# Side-chain swaps in a nanobody against an Actinomycetes acid phosphatase

Target, the acid phosphatase: MPRLLPAALTALALIVPAPPATAAQTRKLPSESVWLADVHADMVGSRAFLADRVASAVAGERLAINLDIDNTSLATHYAPQQPVRVVRRFARFAHRHGVAVFFNTGRDDTEAAKMQRLLGKAGFPVDRVCTRHVDEDVVVSKQRCRQSFVDSGFTVVANVGNRSTDFVGSDYERAFRLPSYGNKLS

Starting nanobody: QVQLVESGGALVQPGGSLRLSCAASGRTSDIVSMRWYRQAPGKEREWVAYISIRSGKTLYEDSVKGRFTISRDDARNTVYLQMNSLKPEDTAVYYCAADLWRGVLEKSYWGQGTQVTVSS

The two are predicted to dock like this:
């Protein structure tokens, strides 16, 4: 005497997963609009972080931010001498909250006064401009500048830059890494 | 406003040692860092060593790392460069520099240099 059990299991065809996106990093520079969108994305949370950090500052603590210039604060490749607006907004926010705005550039000492002038014209608050000494490696220069800020009694709470050399070493609490597209953007 | 005087340069044999001094005078309280540079005849000036005055953190150029030591005394007015295992390629005039902030921009002061000659 047969008993009927209803179990027709249709084998589900597994959907083949989409191939992984190409792992190769693009080395072609994007349009200005794509670049600015990428910069904006990398700056997400910067003002919220800074507001929280200011609110938690120890009595007498002197806070600063460390900003690279070329293709970080100024749009050197896409619109020379023009501000990168989201970075300028961050710098102005820092300034309004009593946070010093320090610039740290691989440009050499002969350009320091020019950089101060251009950043001011672009609407940045400018408390210091630290440059590379002649024949100094950029990696050494970037570290020396941050150490000089700390030696002056500042806590460097944020470090914003587009090159790996901006982040080697210590003397910053939070990194905001901007795009360089495989170092095609200086 | 800041004057720097290097001393201790001499003629020395390969493998020998020297200690250079850089004495700072004048308005020294604002100095944040001091550096050693050198310039061999016919060559560009090159960086050698750095010291942060407040923290004492040091940095060295690769060719001198492990052989040269930058330091300062307790008074913070004098910086030293201890040079060990000296080589003929270390022959140069050695300069001291001091860095300080003047408003937005950094200002550097330089000494006149002291001659180091390494020859057999």
């Amino acid at each position: 005497m047969p008993r009927l059990l209803p179990a027709a299991l249709t084998a589900l065809a597994l959907i083949v997963p989409a191939p992984p996106a190409t792992a190769a990093q693009t080395r072609k520079l994007p349009s200005e609009s794509v670049w600015l969108a990428d910069v904006h994305a990398d700056m997400v949370g910067s003002r919220a972080f800074l507001a929280d950090r200011v609110a938690s500052a120890v009595a007498g603590e002197r806070l600063a931010i460390n900003l690279d210039i070329d293709n970080t604060s100024l749009a050197t490749h896409y619109a020379p001498q023009q501000p990168v607006r989201v970075v300028r907004r961050f710098a102005r926010f820092a300034h309004r909250h009593g946070v010093a705005v320090f610039f740290n550039t691989g440009r050499d000492d002969t350009e320091a006064a020019k950089m101060q002038r251009l950043l001011g014209k672009a609407g940045f608050p400018v408390d210091r401009v630290c440059t590379r000494h002649v024949d100094e490696d950029v990696v050494v220069s970037k570290q020396r500048c941050r150490q000089s800020f700390v030696d002056s009694g500042f806590t460097v709470v944020a470090n914003v830059g587009n090159r790996s050399t901006d982040f080697v070493g210590s003397d910053y609490e939070r990194a905001f890494r901007l795009p360089s597209y495989g170092n095609k953007l200086s | 406003q800041v004057q720097l005087v290097e001393s201790g340069g001499a003629l020395v044999q390969p493998g020998g040692s020297l200690r250079l001094s850089c004495a700072a005078s004048g308005r020294t309280s604002d100095i944040v860092s001091m550096r050693w540079y050198r310039q061999a005849p016919g060559k560009e000036r090159e960086w050698v060593a750095y010291i942060s005055i407040r923290s004492g953190k040091t940095l060295y150029e690769d060719s001198v790392k492990g052989r040269f030591t930058i330091s300062r005394d307790d008074a913070r007015n004098t910086v030293y460069l201890q040079m060990n295992s000296l080589k003929p390629e270390d022959t140069a005039v050695y300069y001291c520099a001091a860095d300080l902030w003047r408003g937005v921009l950094e200002k550097s002061y330089w000494g006149q240099g002291t001659q180091v000659t390494v020859s057999s």

The site on the target includes a strand from Arg128 to Cys130, a loop carrying His133 and Val134, and two helical patches, one around Ala113 and one from Val140 to Ser152. Numbering is sequential along each chain and follows no antibody scheme. Residues named here with numbers up to 108 are the binder's, and those from 109 upward are the target's.

Every structure and outcome below is computed, not measured. Each trial alters the best design so far, called the incumbent.

## Trial 1

Q: Is predicted binding up, down or flat after Ser55→Thr/Leu59→His/Glu106→Thr?

A: Down, so the starting design stays. In CDR2, His59 keeps leucine's contact with target Val140, adds Gln143 and hydrogen-bonds to Gln147, while position 55 loses its bond to Gln147. In CDR3, Thr106 gives up glutamate's hydrogen bond to His133 and salt bridge with Arg144. That loss may outweigh the gains, but the swaps are not separated.

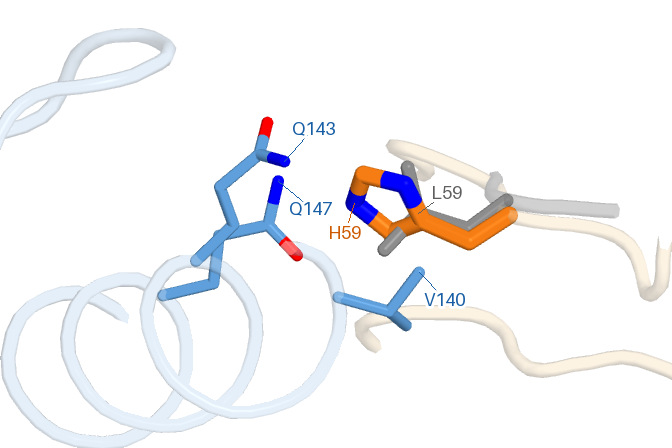
Leu59→His beside target Val140, Gln143 and Gln147, with the old side chain gray, the new one orange and target residues blue. These views use one predicted model apiece and draw its polar contacts as dashes; only those that persist from model to model count as bonds in the text.

## Trial 2

Q: What is the net effect of Gly103→Asp on modelled binding?

A: A large net loss, and the swap is dropped. Both residues merely graze target Asp127 and Arg128, so the contacts explain little. CDR3 may need glycine's backbone freedom, or a carboxylate may be unwelcome near Asp127.

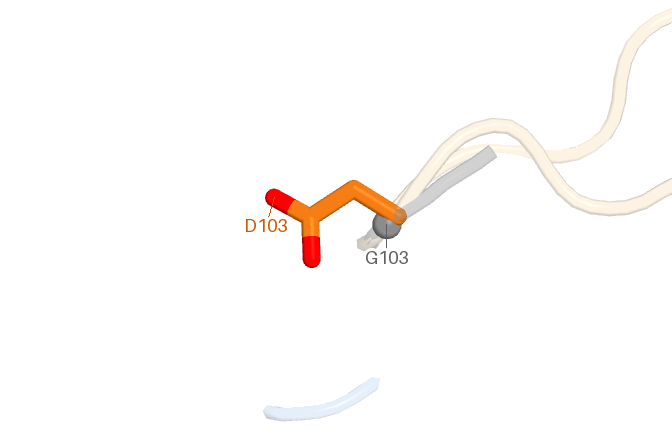
Gly103→Asp, with no target residue close enough to draw.

## Trial 3

Q: Does the Arg102→Glu version improve on the incumbent's predicted binding?

A: No, it is on a par, and the incumbent stays. Neither residue at this CDR3 position makes lasting contact with the target, which probably explains why reversing the charge is tolerated.

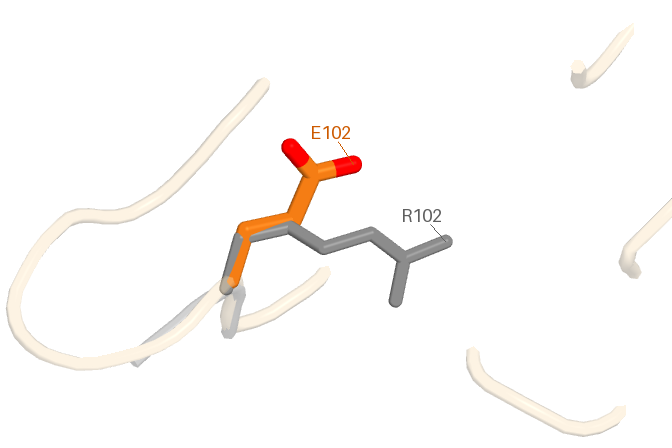
Arg102→Glu, with no target residue near enough to show.

## Trial 4

Q: After Lys57→His/Trp101→Leu/Leu105→Phe, how well is the nanobody expected to bind?

A: Probably far less well, so the swaps are discarded. In the incumbent, Lys57 forms a salt bridge with target Asp171, and Leu105 rests on Ala112, Ala113 and Gln116. Trp101 lies against Arg128, Val129, Cys130 and Phe149 and hydrogen-bonds to Ser148. The variant cannot be placed reliably, so its contacts are unknown. Losing the broad indole ring is a plausible cause, though it is not isolated.

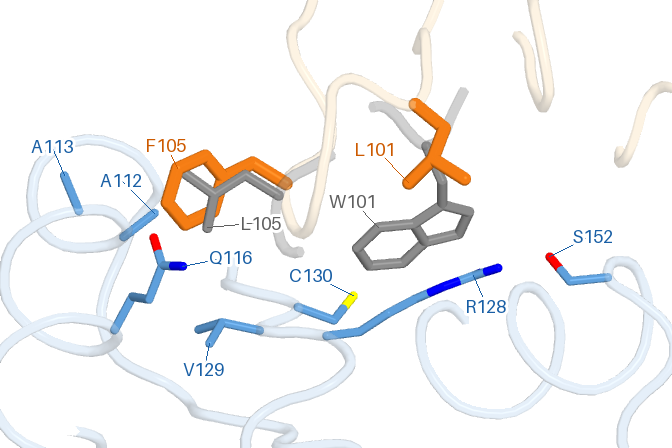
Leu105→Phe and Trp101→Leu with target Ala112, Ala113, Gln116, Arg128, Val129, Cys130 and Ser152.

## Trial 5

Q: Does Ile53→Ser make the nanobody a less effective binder in the prediction?

A: No, a more effective one, and it becomes the incumbent. Ile53 only brushes target Asp151, whereas Ser53 hydrogen-bonds to it through the backbone. Binder Arg54 gains a similar bond, and Val32 settles against Ser148 and Ser152. Shedding bulk may let CDR2 sit closer to this helix.

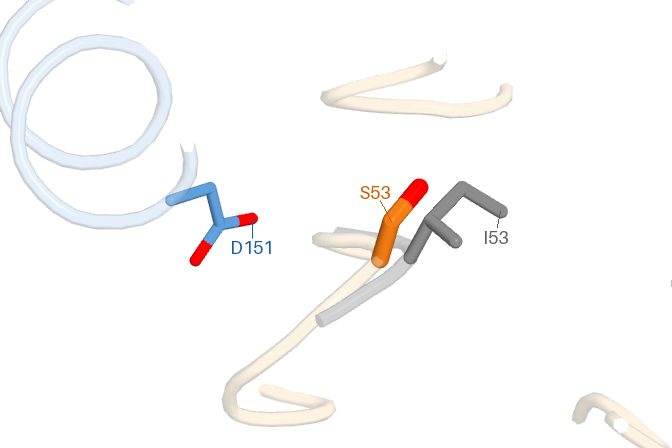
Ile53→Ser beside target Asp151.

## Trial 6

Q: Is modelled complex formation favored or disfavored by Ser55→Thr?

A: Disfavored, so Ser55 stays. Serine only skims target Asp151 in this incumbent, and threonine gains a backbone hydrogen bond to it. However, binder Val32 leaves Ser148, and framework Tyr37 loses its bond to the Val134 backbone. The added methyl group may shift the wider fit.

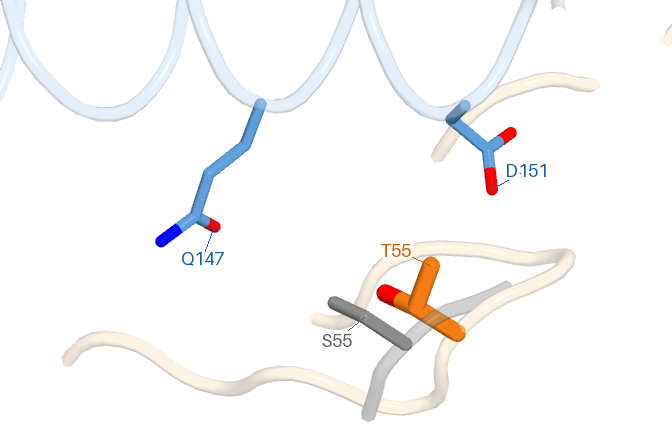
Ser55→Thr with target Gln147 and Asp151.

## Trial 7

Q: Up, down or flat: where does computed binding go after Ser52→Asn?

A: Far down, and the swap is rejected. Ser52 lightly touches target Gln147 and Asp151. Asparagine presses against Asp151, but the Ser53 bond to that residue disappears, along with the Tyr37 bond and Val32's contact with Ser152. The longer side chain probably crowds CDR2.

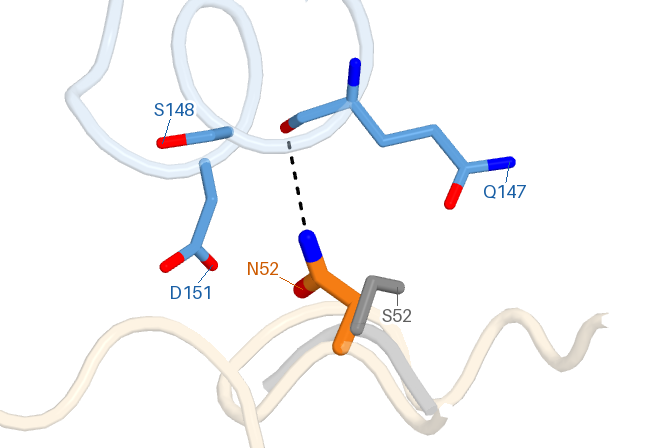
Ser52→Asn with target Gln147, Ser148 and Asp151.

## Trial 8

Q: What net effect on binding is predicted for Ser53→Thr/Arg54→Ser/Gly103→Arg?

A: A large net loss, so the incumbent stands. Positions 53 and 54 lose their backbone bonds to target Asp151, though Ser54 still touches it and forms another hydrogen bond. Val32 comes off the helix. Arg103, like glycine, hardly reaches Asp127 and Arg128. A disturbed CDR2, the loss of glycine, or both could be responsible.

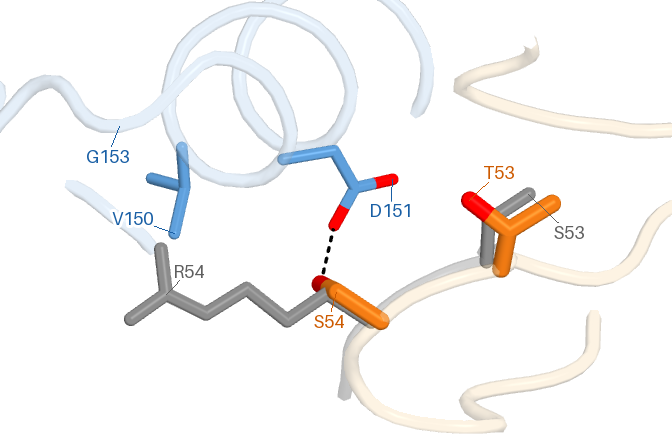
Arg54→Ser and Ser53→Thr with target Val150, Asp151 and Gly153.

## Trial 9

Q: Compared with the incumbent, has Ser53→Val/Lys57→Arg/Val104→Phe improved predicted binding?

A: No, it has declined, and none of the swaps is kept. Val53 loses the backbone bond to target Asp151. Arg57 preserves the Asp171 salt bridge but lacks lysine's hydrogen bond to Ser170. Phe104 keeps Gln116 and the backbone pairing with Val129, yet loses Asp127 and Arg128, so a larger side chain need not cover more of the target. Any of these losses may contribute.

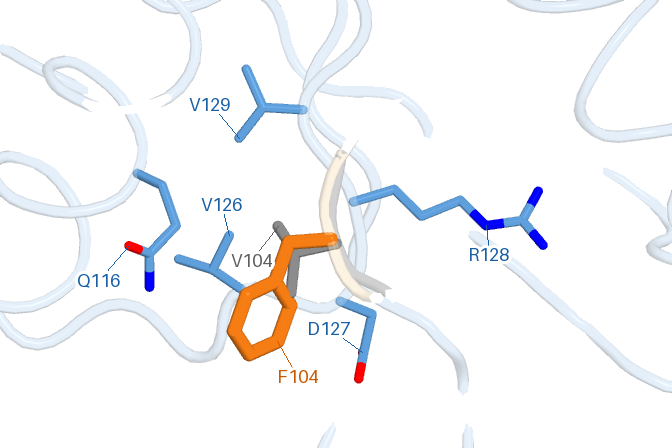
Val104→Phe with target Gln116 and Val126 through Val129.

## Trial 10

Q: How well is the design expected to bind after Ser52→Gly?

A: Probably better than before, and Gly52 is carried forward. Glycine only grazes target Asp151, and the Ser53 and Tyr37 hydrogen bonds are lost, so the contacts do not explain the gain. Together with the asparagine result, it suggests that this position benefits from minimal bulk or a freer backbone.

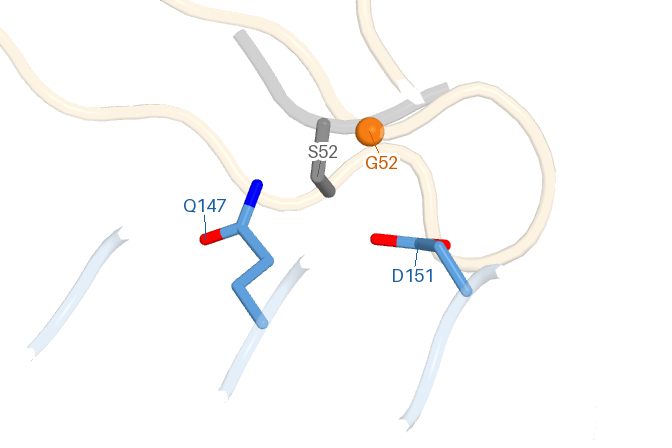
Ser52→Gly with target Gln147 and Asp151.

## Trial 11

Q: Does Val32→His render predicted binding less effective?

A: No, about equally effective, so Val32 stays. Valine in CDR1 lies against target Asp151 and Ser152, and histidine against Ser148 and Asp151. Ser53 regains its backbone bond while Trp101 loses its bond to Ser148, which may amount to an even trade.

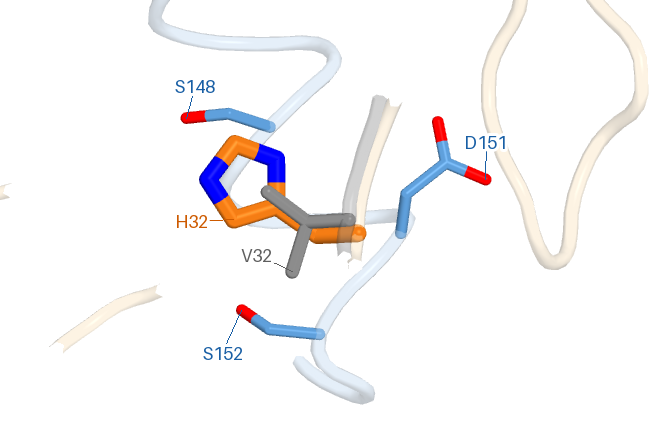
Val32→His with target Ser148, Asp151 and Ser152.

## Trial 12

Q: Is computed complex formation favored or disfavored by Ser33→Thr/Lys57→His/Arg102→Glu?

A: Favored, and all three swaps enter the incumbent. Thr33 reaches target Arg144, where serine had no stable contact, and the Tyr37 and Ser53 bonds return. His57 gives up the Asp171 salt bridge, which therefore seems dispensable. Glu102 stays clear of the target and was neutral alone earlier, so the gain probably comes from position 33, position 57 or both.

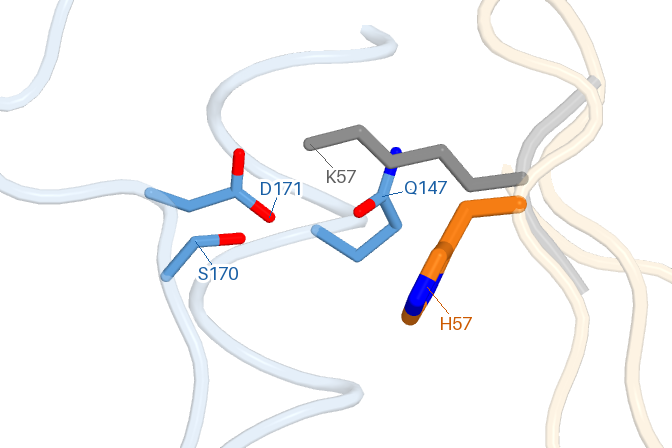
Lys57→His with target Gln147, Ser170 and Asp171.

## Trial 13

Q: After Ser53→Val/Trp101→Ser/Glu106→Gln, is modelled binding up, down or flat?

A: Sharply down, and the swaps are dropped. Val53 keeps the backbone bond to target Asp151 this time. Ser101 replaces tryptophan's extensive packing with faint contact at Arg128 and Ser152. Neutral Gln106 loses the His133 bond and holds Arg144 by only a hydrogen bond, although binder Asp99 picks up a salt bridge there. The CDR3 losses are the likeliest cause, but their shares are unknown.

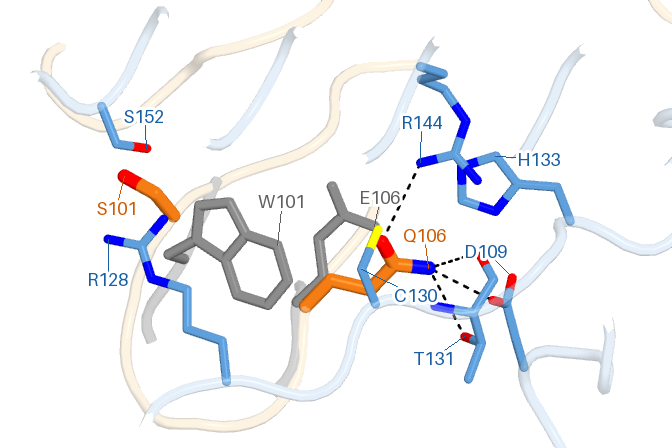
Trp101→Ser and Glu106→Gln with target residues including Arg128, Cys130, His133, Arg144 and Ser152.

## Trial 14

Q: What is the net effect on predicted binding of giving the incumbent Arg54→Lys/Val104→Leu/Ser108→Asp?

A: A net loss, so nothing is kept. Lys54 stays against target Asp151 and adds a bond to its backbone. Leu104 retains the Val129 pairing but loses Arg128. Ser108 scarcely touches His133, whereas Asp108 puts a negative charge close to target Asp109. Repulsion and poorer packing are both plausible costs.

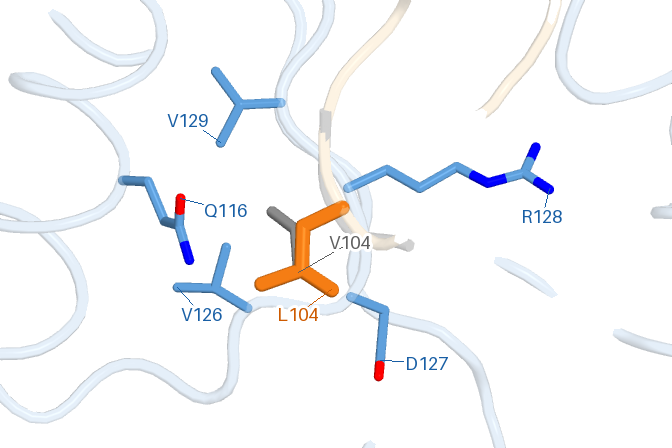
Val104→Leu with target Gln116 and Val126 through Val129.

## Trial 15

Q: Does the Ser55→Asn version have better computed binding than the incumbent?

A: No, it has declined steeply, and Ser55 stays. Both residues hydrogen-bond to target Asp151 through backbone and side chain, so local contacts do not explain the drop. The Tyr37 bond is lost, but that also happens with the beneficial Ser52→Gly. Since threonine also fares worse, the position may have little room beyond serine.

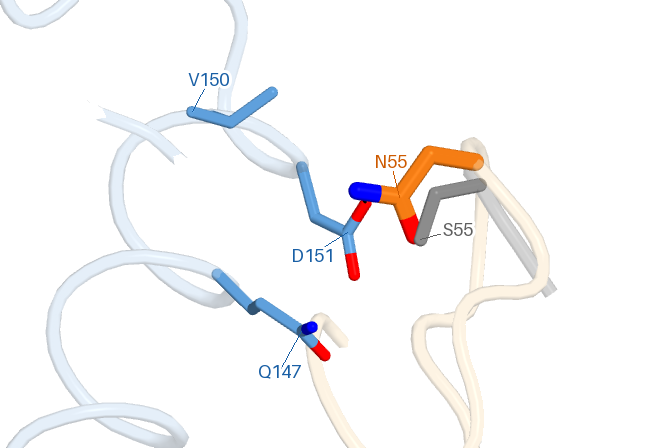
Ser55→Asn with target Gln147, Val150 and Asp151.

## The best design and what the target wants

The best design carries Ser33→Thr/Ser52→Gly/Ile53→Ser/Lys57→His/Arg102→Glu. It is predicted to bind far better than the start, with a confidently modelled interface.

Final sequence: QVQLVESGGALVQPGGSLRLSCAASGRTSDIVTMRWYRQAPGKEREWVAYIGSRSGHTLYEDSVKGRFTISRDDARNTVYLQMNSLKPEDTAVYYCAADLWEGVLEKSYWGQGTQVTVSS

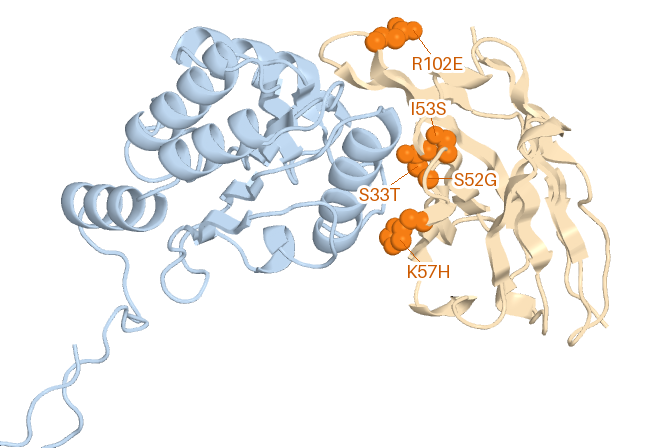
The final complex, with the target pale blue, the binder pale orange and side chains that differ from the start as orange spheres.

In CDR3, the predictions favor a large aromatic, Trp101, against the target strand and Phe149. They also favor compact Val104 paired with Val129, aliphatic Leu105 on the Ala113 helix, and acidic Glu106 at His133 and Arg144. These preferences rest on contacts and combined swaps.

In CDR2, single swaps favor small residues facing Asp151: Gly52, Ser53 and Ser55, with both serines hydrogen-bonding to it. Val32, Thr33, Trp47, Tyr50, Arg54 and Leu59 line the same target helix, while Arg35 and Tyr37 meet the His133 loop. Position 102 accepts either charge.

The predictions argue against added bulk at positions 52, 53 and 55, and against replacing Gly103. With less certainty about the individual swaps, they also discourage shrinking Trp101, enlarging Val104, neutralizing Glu106 or placing an acid near target Asp109.